Interviewer: The target is a PilZ domain-containing protein from Leptospira: MAPIQEKRKHVRVKPLENEPVEIHLMGTSLLDVLYASDISLGGVGIVAPNHFDEWDMNETVEILVALPGDLADFLAKGVIKQIGKKSKELGVYGVQFTAIGPKGKQDLQVYVNRMVRQGRVLN

The starting nanobody, numbered sequentially like the target, is: QLQLVESGGGLVQAGGSLRLSCTASGSITSAGWFRQGPGKEREFVAYIRWNSDSTYYADSVKGRFTISRDNAKNTLYLQMNSLKSEDTAVYYCAAITPSSPYRGVWGKGTRVTVSS

Designer: The structures are modelled, so every effect on binding is a prediction rather than a measurement.

Interviewer: The first step gives the binder S30Y, R49L and I96N. What is the outlook for complex formation?

Designer: It is predicted to be strongly disfavoured. In the start, binder Arg49 forms salt bridges with target Glu22 and Asp73, Ile96 rests against target Leu31 and Val33, and Ser30 grazes target His24. The variant has no reliable bound model, and no single mutation can be blamed. The start remains the reference, our best design so far.

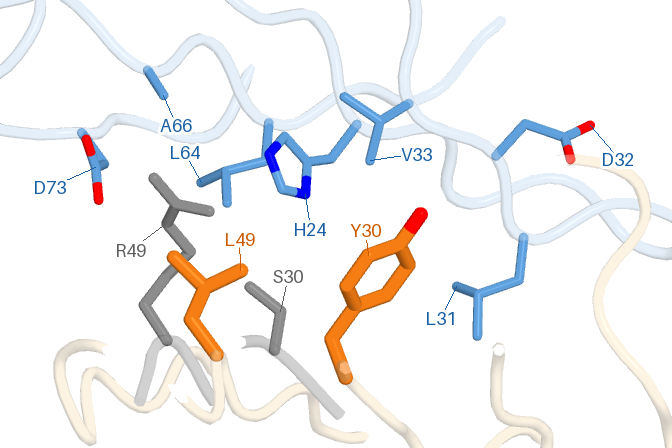
R49L and S30Y near target His24, Leu64 and Asp73, with old side chains gray, new ones orange and target residues blue. These views use one predicted model apiece and draw its polar contacts as dashes; the text goes by what most predictions agree on, which may be fewer bonds.

Interviewer: Does Y47N reduce binding?

Designer: Yes, predicted binding falls sharply. Binder Tyr47 hydrogen-bonds to target His24 and nestles among His24, Met26, Leu31 and Leu64. Asparagine yields no convincing complex, plausibly because it is too small and polar for this largely hydrophobic patch.

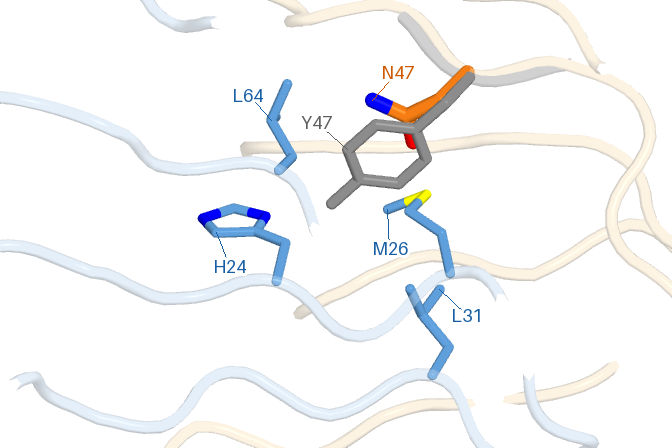
Y47N overlaid on the reference pose, with target His24, Met26, Leu31 and Leu64.

Interviewer: If the reference acquires G104L, which way does binding move?

Designer: Far downward, the prediction says. Binder Gly104 makes a backbone-to-backbone hydrogen bond with Leu31, in a target strand. The variant cannot be placed with confidence, and I infer that such closely paired backbones leave little room for a side chain.

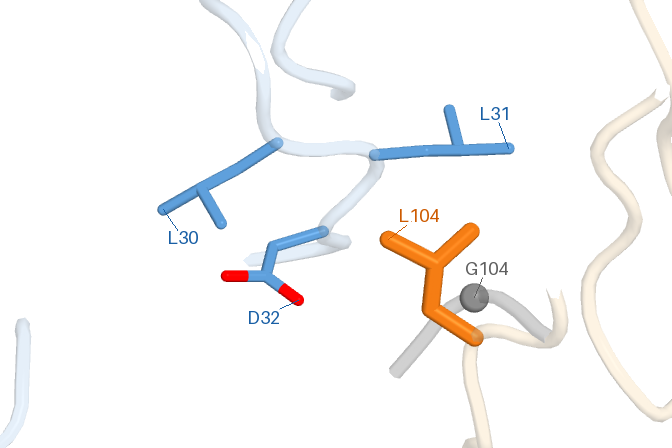
G104L overlaid on the reference pose, with target Leu30, Leu31 and Asp32.

Interviewer: Judge P101Y: does binding drop?

Designer: No, predicted binding climbs. Binder Pro101 only brushes target Val33, and tyrosine only brushes Val33 and Leu34, so the contacts don't explain the gain. This variant becomes the reference.

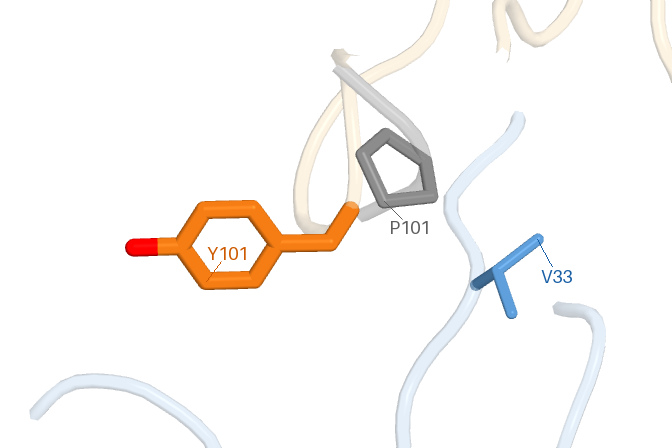
P101Y beside target Val33, with the previous binder overlaid on the new pose.

Interviewer: What happens when the binder carries S30Y as its only new mutation?

Designer: Binding is predicted to improve. Where serine hardly reaches target His24, tyrosine lies against His24 and Asp73 and hydrogen-bonds to the latter. That added reach seems to outweigh the losses: binder Arg49 leaves target Glu22 and His24, and binder Tyr102 leaves target Leu34. S30Y is carried forward.

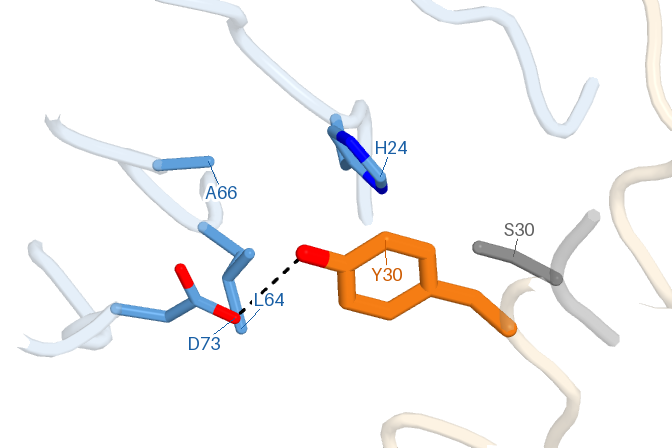
S30Y with target His24, Leu64, Ala66 and Asp73.

Interviewer: Predict the effect of I96N alone on complex formation.

Designer: It is expected to be heavily disfavoured. Asparagine still touches target Leu31 and Val33, but a polar amide probably suits those greasy side chains poorly. Binder Tyr102 also loses its backbone hydrogen bond with target Val33, and binder Tyr30 its packing against target Asp73. The reference keeps Ile96.

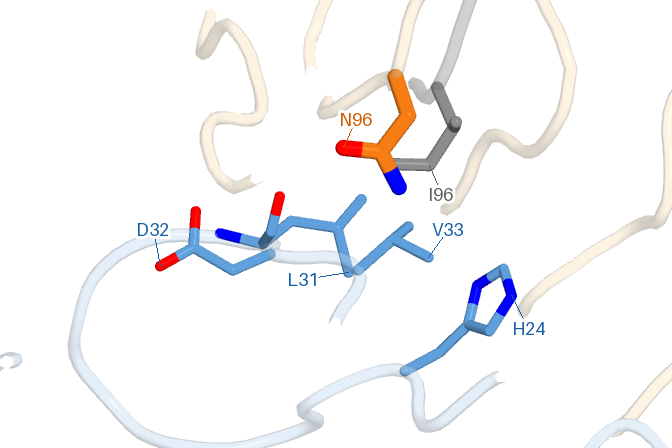
I96N with target His24, Leu31, Asp32 and Val33.

Interviewer: Does Y47R weaken binding?

Designer: Yes, severely, in the prediction. No dependable pose emerges. Arginine is long, but it would put a charge where the tyrosine ring meets target Met26, Leu31 and Leu64, which is probably costly.

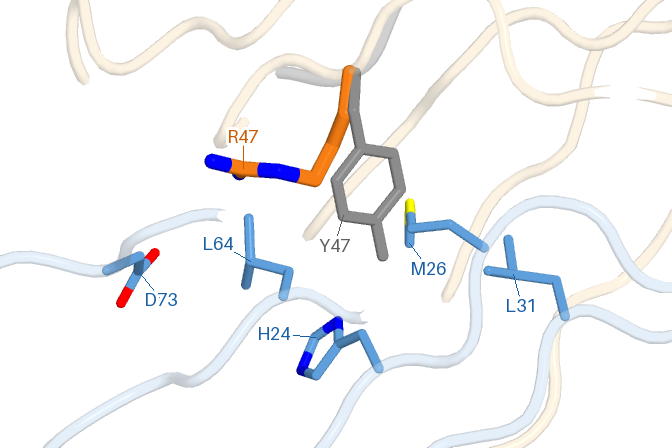
Y47R overlaid on the reference pose, with target His24, Met26, Leu31 and Leu64.

Interviewer: Suppose the reference takes Y47H. Where does binding go?

Designer: Steeply down, by prediction, with no trustworthy bound structure. Histidine is aromatic and can hydrogen-bond, but it is smaller and more polar than tyrosine. It may be unable to bond to target His24 while covering the hydrophobic residues nearby.

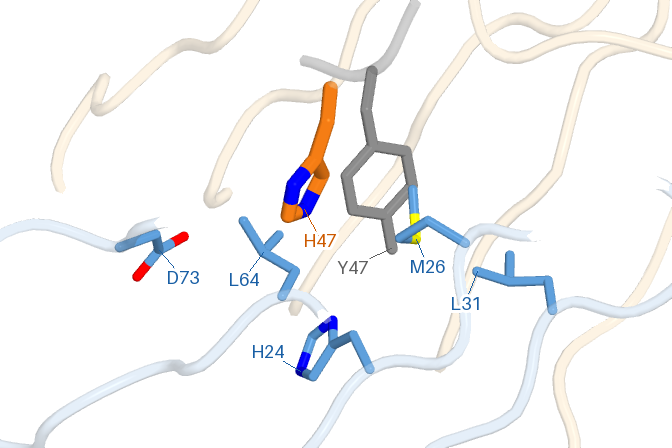
Y47H with target His24, Met26, Leu31 and Leu64.

Interviewer: Judge D53G, Y101P and Y102R together: does binding drop?

Designer: No, modelled binding rises. Binder position 53 has no steady target contact either way, and the restored Pro101 skims target Val33. Arg102 keeps the backbone pairing with target Val33, adds a hydrogen bond to that residue's backbone, and leans on target Tyr35, whereas Tyr102 leans on target Asp32. No mutation can take sole credit, and all three enter the reference.

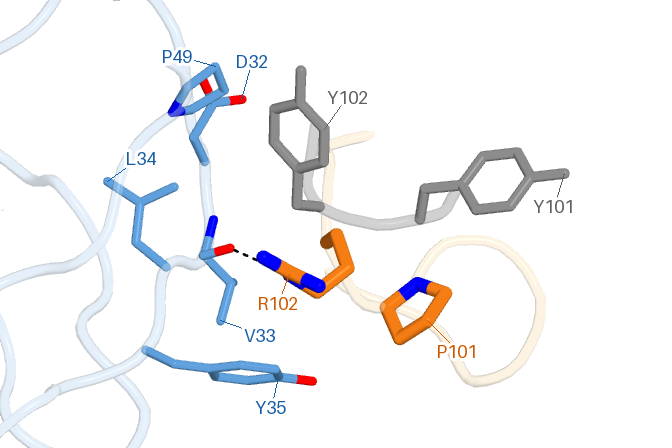
Y102R and Y101P with target Asp32, Val33, Leu34 and Tyr35.

Interviewer: What happens to binding with Y47L?

Designer: It is predicted to deteriorate badly. Leucine retains contact with target Met26 and Leu64 but loses Leu31 and His24, including the hydrogen bond. Binder Tyr56 also loses its hydrogen bond to the backbone of target Asp73, and binder Arg102 leaves target Tyr35, though binder Glu41 now meets target Thr28. Hydrophobicity alone seems insufficient at position 47.

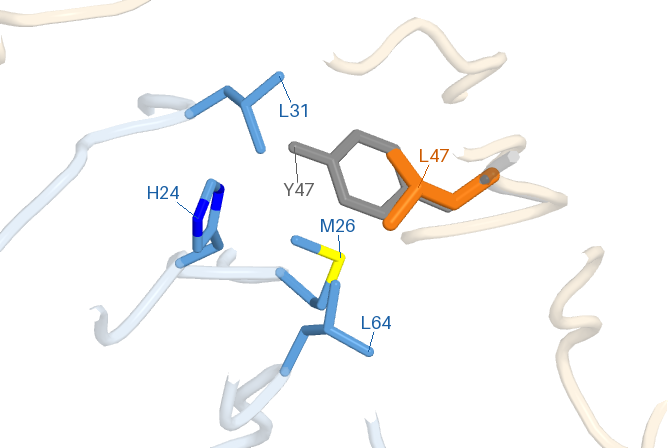
Y47L with target His24, Met26, Leu31 and Leu64.

Interviewer: What do you predict for complex formation with R102Y?

Designer: It is predicted to be about unchanged, so Arg102 stays. Both residues pair with the backbone of target Val33 and sit against target Tyr35. Tyrosine trades the extra hydrogen bond to Val33 for one to Tyr35. This suggests that arginine by itself does not account for the gain in the combined step.

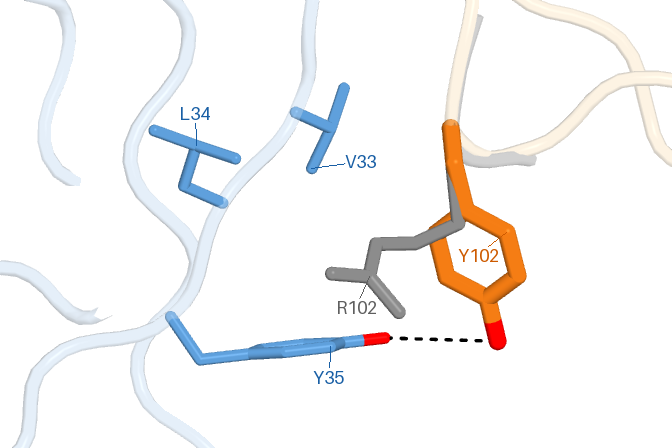
R102Y with target Val33, Leu34 and Tyr35.

Interviewer: Does R49L on its own reduce binding?

Designer: Yes, computed binding is greatly reduced. Leucine touches target Leu64 and Asp73 but cannot replace arginine's salt bridge to Asp73. Binder Tyr30 loses its hold on that aspartate too, and binder Phe44 parts from target Leu75. The positive charge appears to organize this part of the interface.

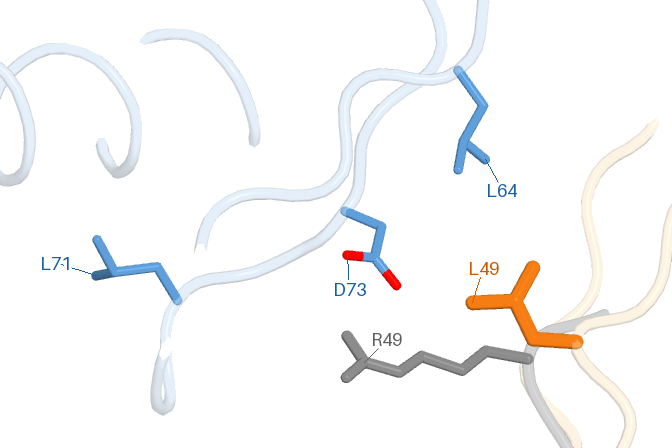
R49L with target Leu64, Leu71 and Asp73.

Interviewer: If the reference acquires Y47R, R102D and G104A, which way does binding move?

Designer: A long way down, according to the prediction, and no credible complex forms. The mutations alter the residue covering the target's hydrophobic patch and those pairing with target Val33 and Leu31. Y47R is very damaging alone in an earlier step, so we learn little about the other two.

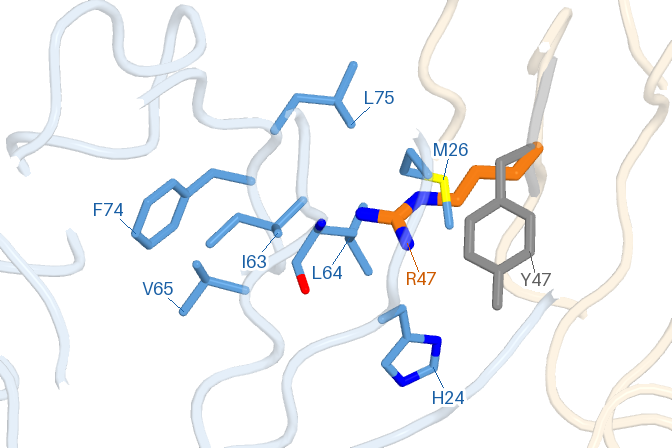
Y47R overlaid on the reference pose, with target His24, Met26, Leu64 and Leu75.

Interviewer: Judge the R49Y variant: does binding fall?

Designer: Yes, predicted binding drops, though less drastically than with leucine. Tyrosine makes only glancing contact with target Asp73, and the salt bridge disappears, as does binder Tyr56's hydrogen bond there. Binder Arg102 leaves target Tyr35, gaining packing with Val33 and a salt bridge with Glu22, which may soften the loss. Arg49 stays.

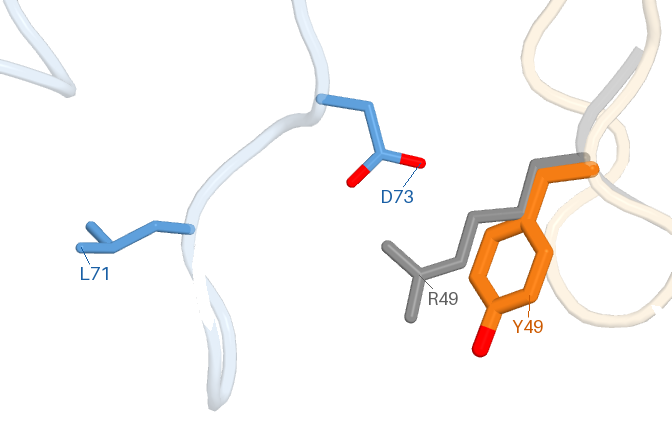
R49Y with target Leu71 and Asp73.

Interviewer: What happens when the binder carries R49Y, I96Y and G104I?

Designer: Binding is expected to deteriorate greatly, and the pose is too uncertain to read. The charge facing target Asp73 is gone, and the bulkier residues may crowd target Leu31 and Val33, but this step cannot separate those effects.

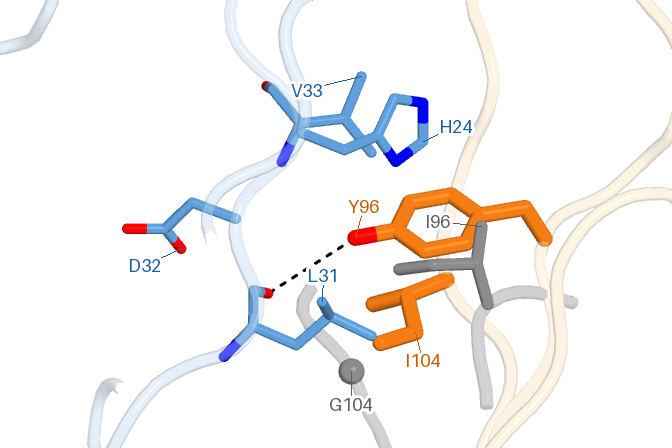
I96Y and G104I with target His24, Leu31, Asp32 and Val33.

Interviewer: Predict complex formation with I96N in the current reference.

Designer: It is predicted to be strongly disfavoured here too. Asparagine keeps contact with target Leu31 but loses Val33. Binder Glu41 picks up target Thr28, while binder Tyr56 loses its hydrogen bond to target Asp73. Both backgrounds point to a need for nonpolar packing at position 96.

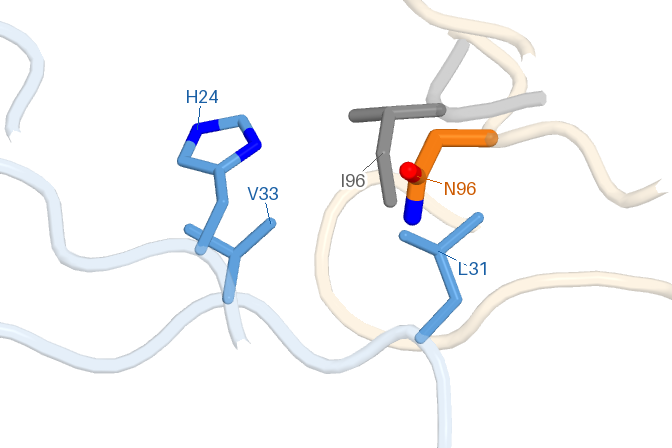
I96N with target His24, Leu31 and Val33.

Interviewer: Which design ranks best overall?

Designer: The one differing from the start by S30Y, D53G and Y102R. It is predicted to bind far better than the start, with a confidently modelled interface: QLQLVESGGGLVQAGGSLRLSCTASGSITYAGWFRQGPGKEREFVAYIRWNSGSTYYADSVKGRFTISRDNAKNTLYLQMNSLKSEDTAVYYCAAITPSSPRRGVWGKGTRVTVSS

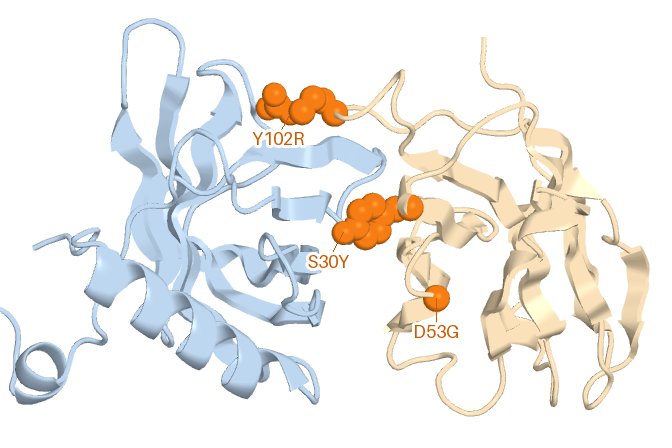
The final complex, with the target pale blue, the binder pale orange and side chains that differ from the start as orange spheres.

Interviewer: What does this target want from a binder?

Designer: The predictions favour tyrosine at binder position 47, bonding to target His24 while covering Met26, Leu31 and Leu64, and nonpolar Ile96 against target Leu31 and Val33. Binder Phe34, Phe44 and Trp106 extend that hydrophobic cover.

Around target Asp73, they favour a positive Arg49 and a hydrogen-bonding Tyr30, joined by binder Tyr56. Binder Asp59 and Arg103 form modelled salt bridges with target Lys77 and Asp32, respectively, though no step tests them.

Along the target strand, they favour backbone pairing from binder positions 102 and 104, with arginine or tyrosine at 102 and glycine at 104. They argue against replacing Tyr47, removing the charge at 49, putting a polar amide at 96 or adding bulk at 104.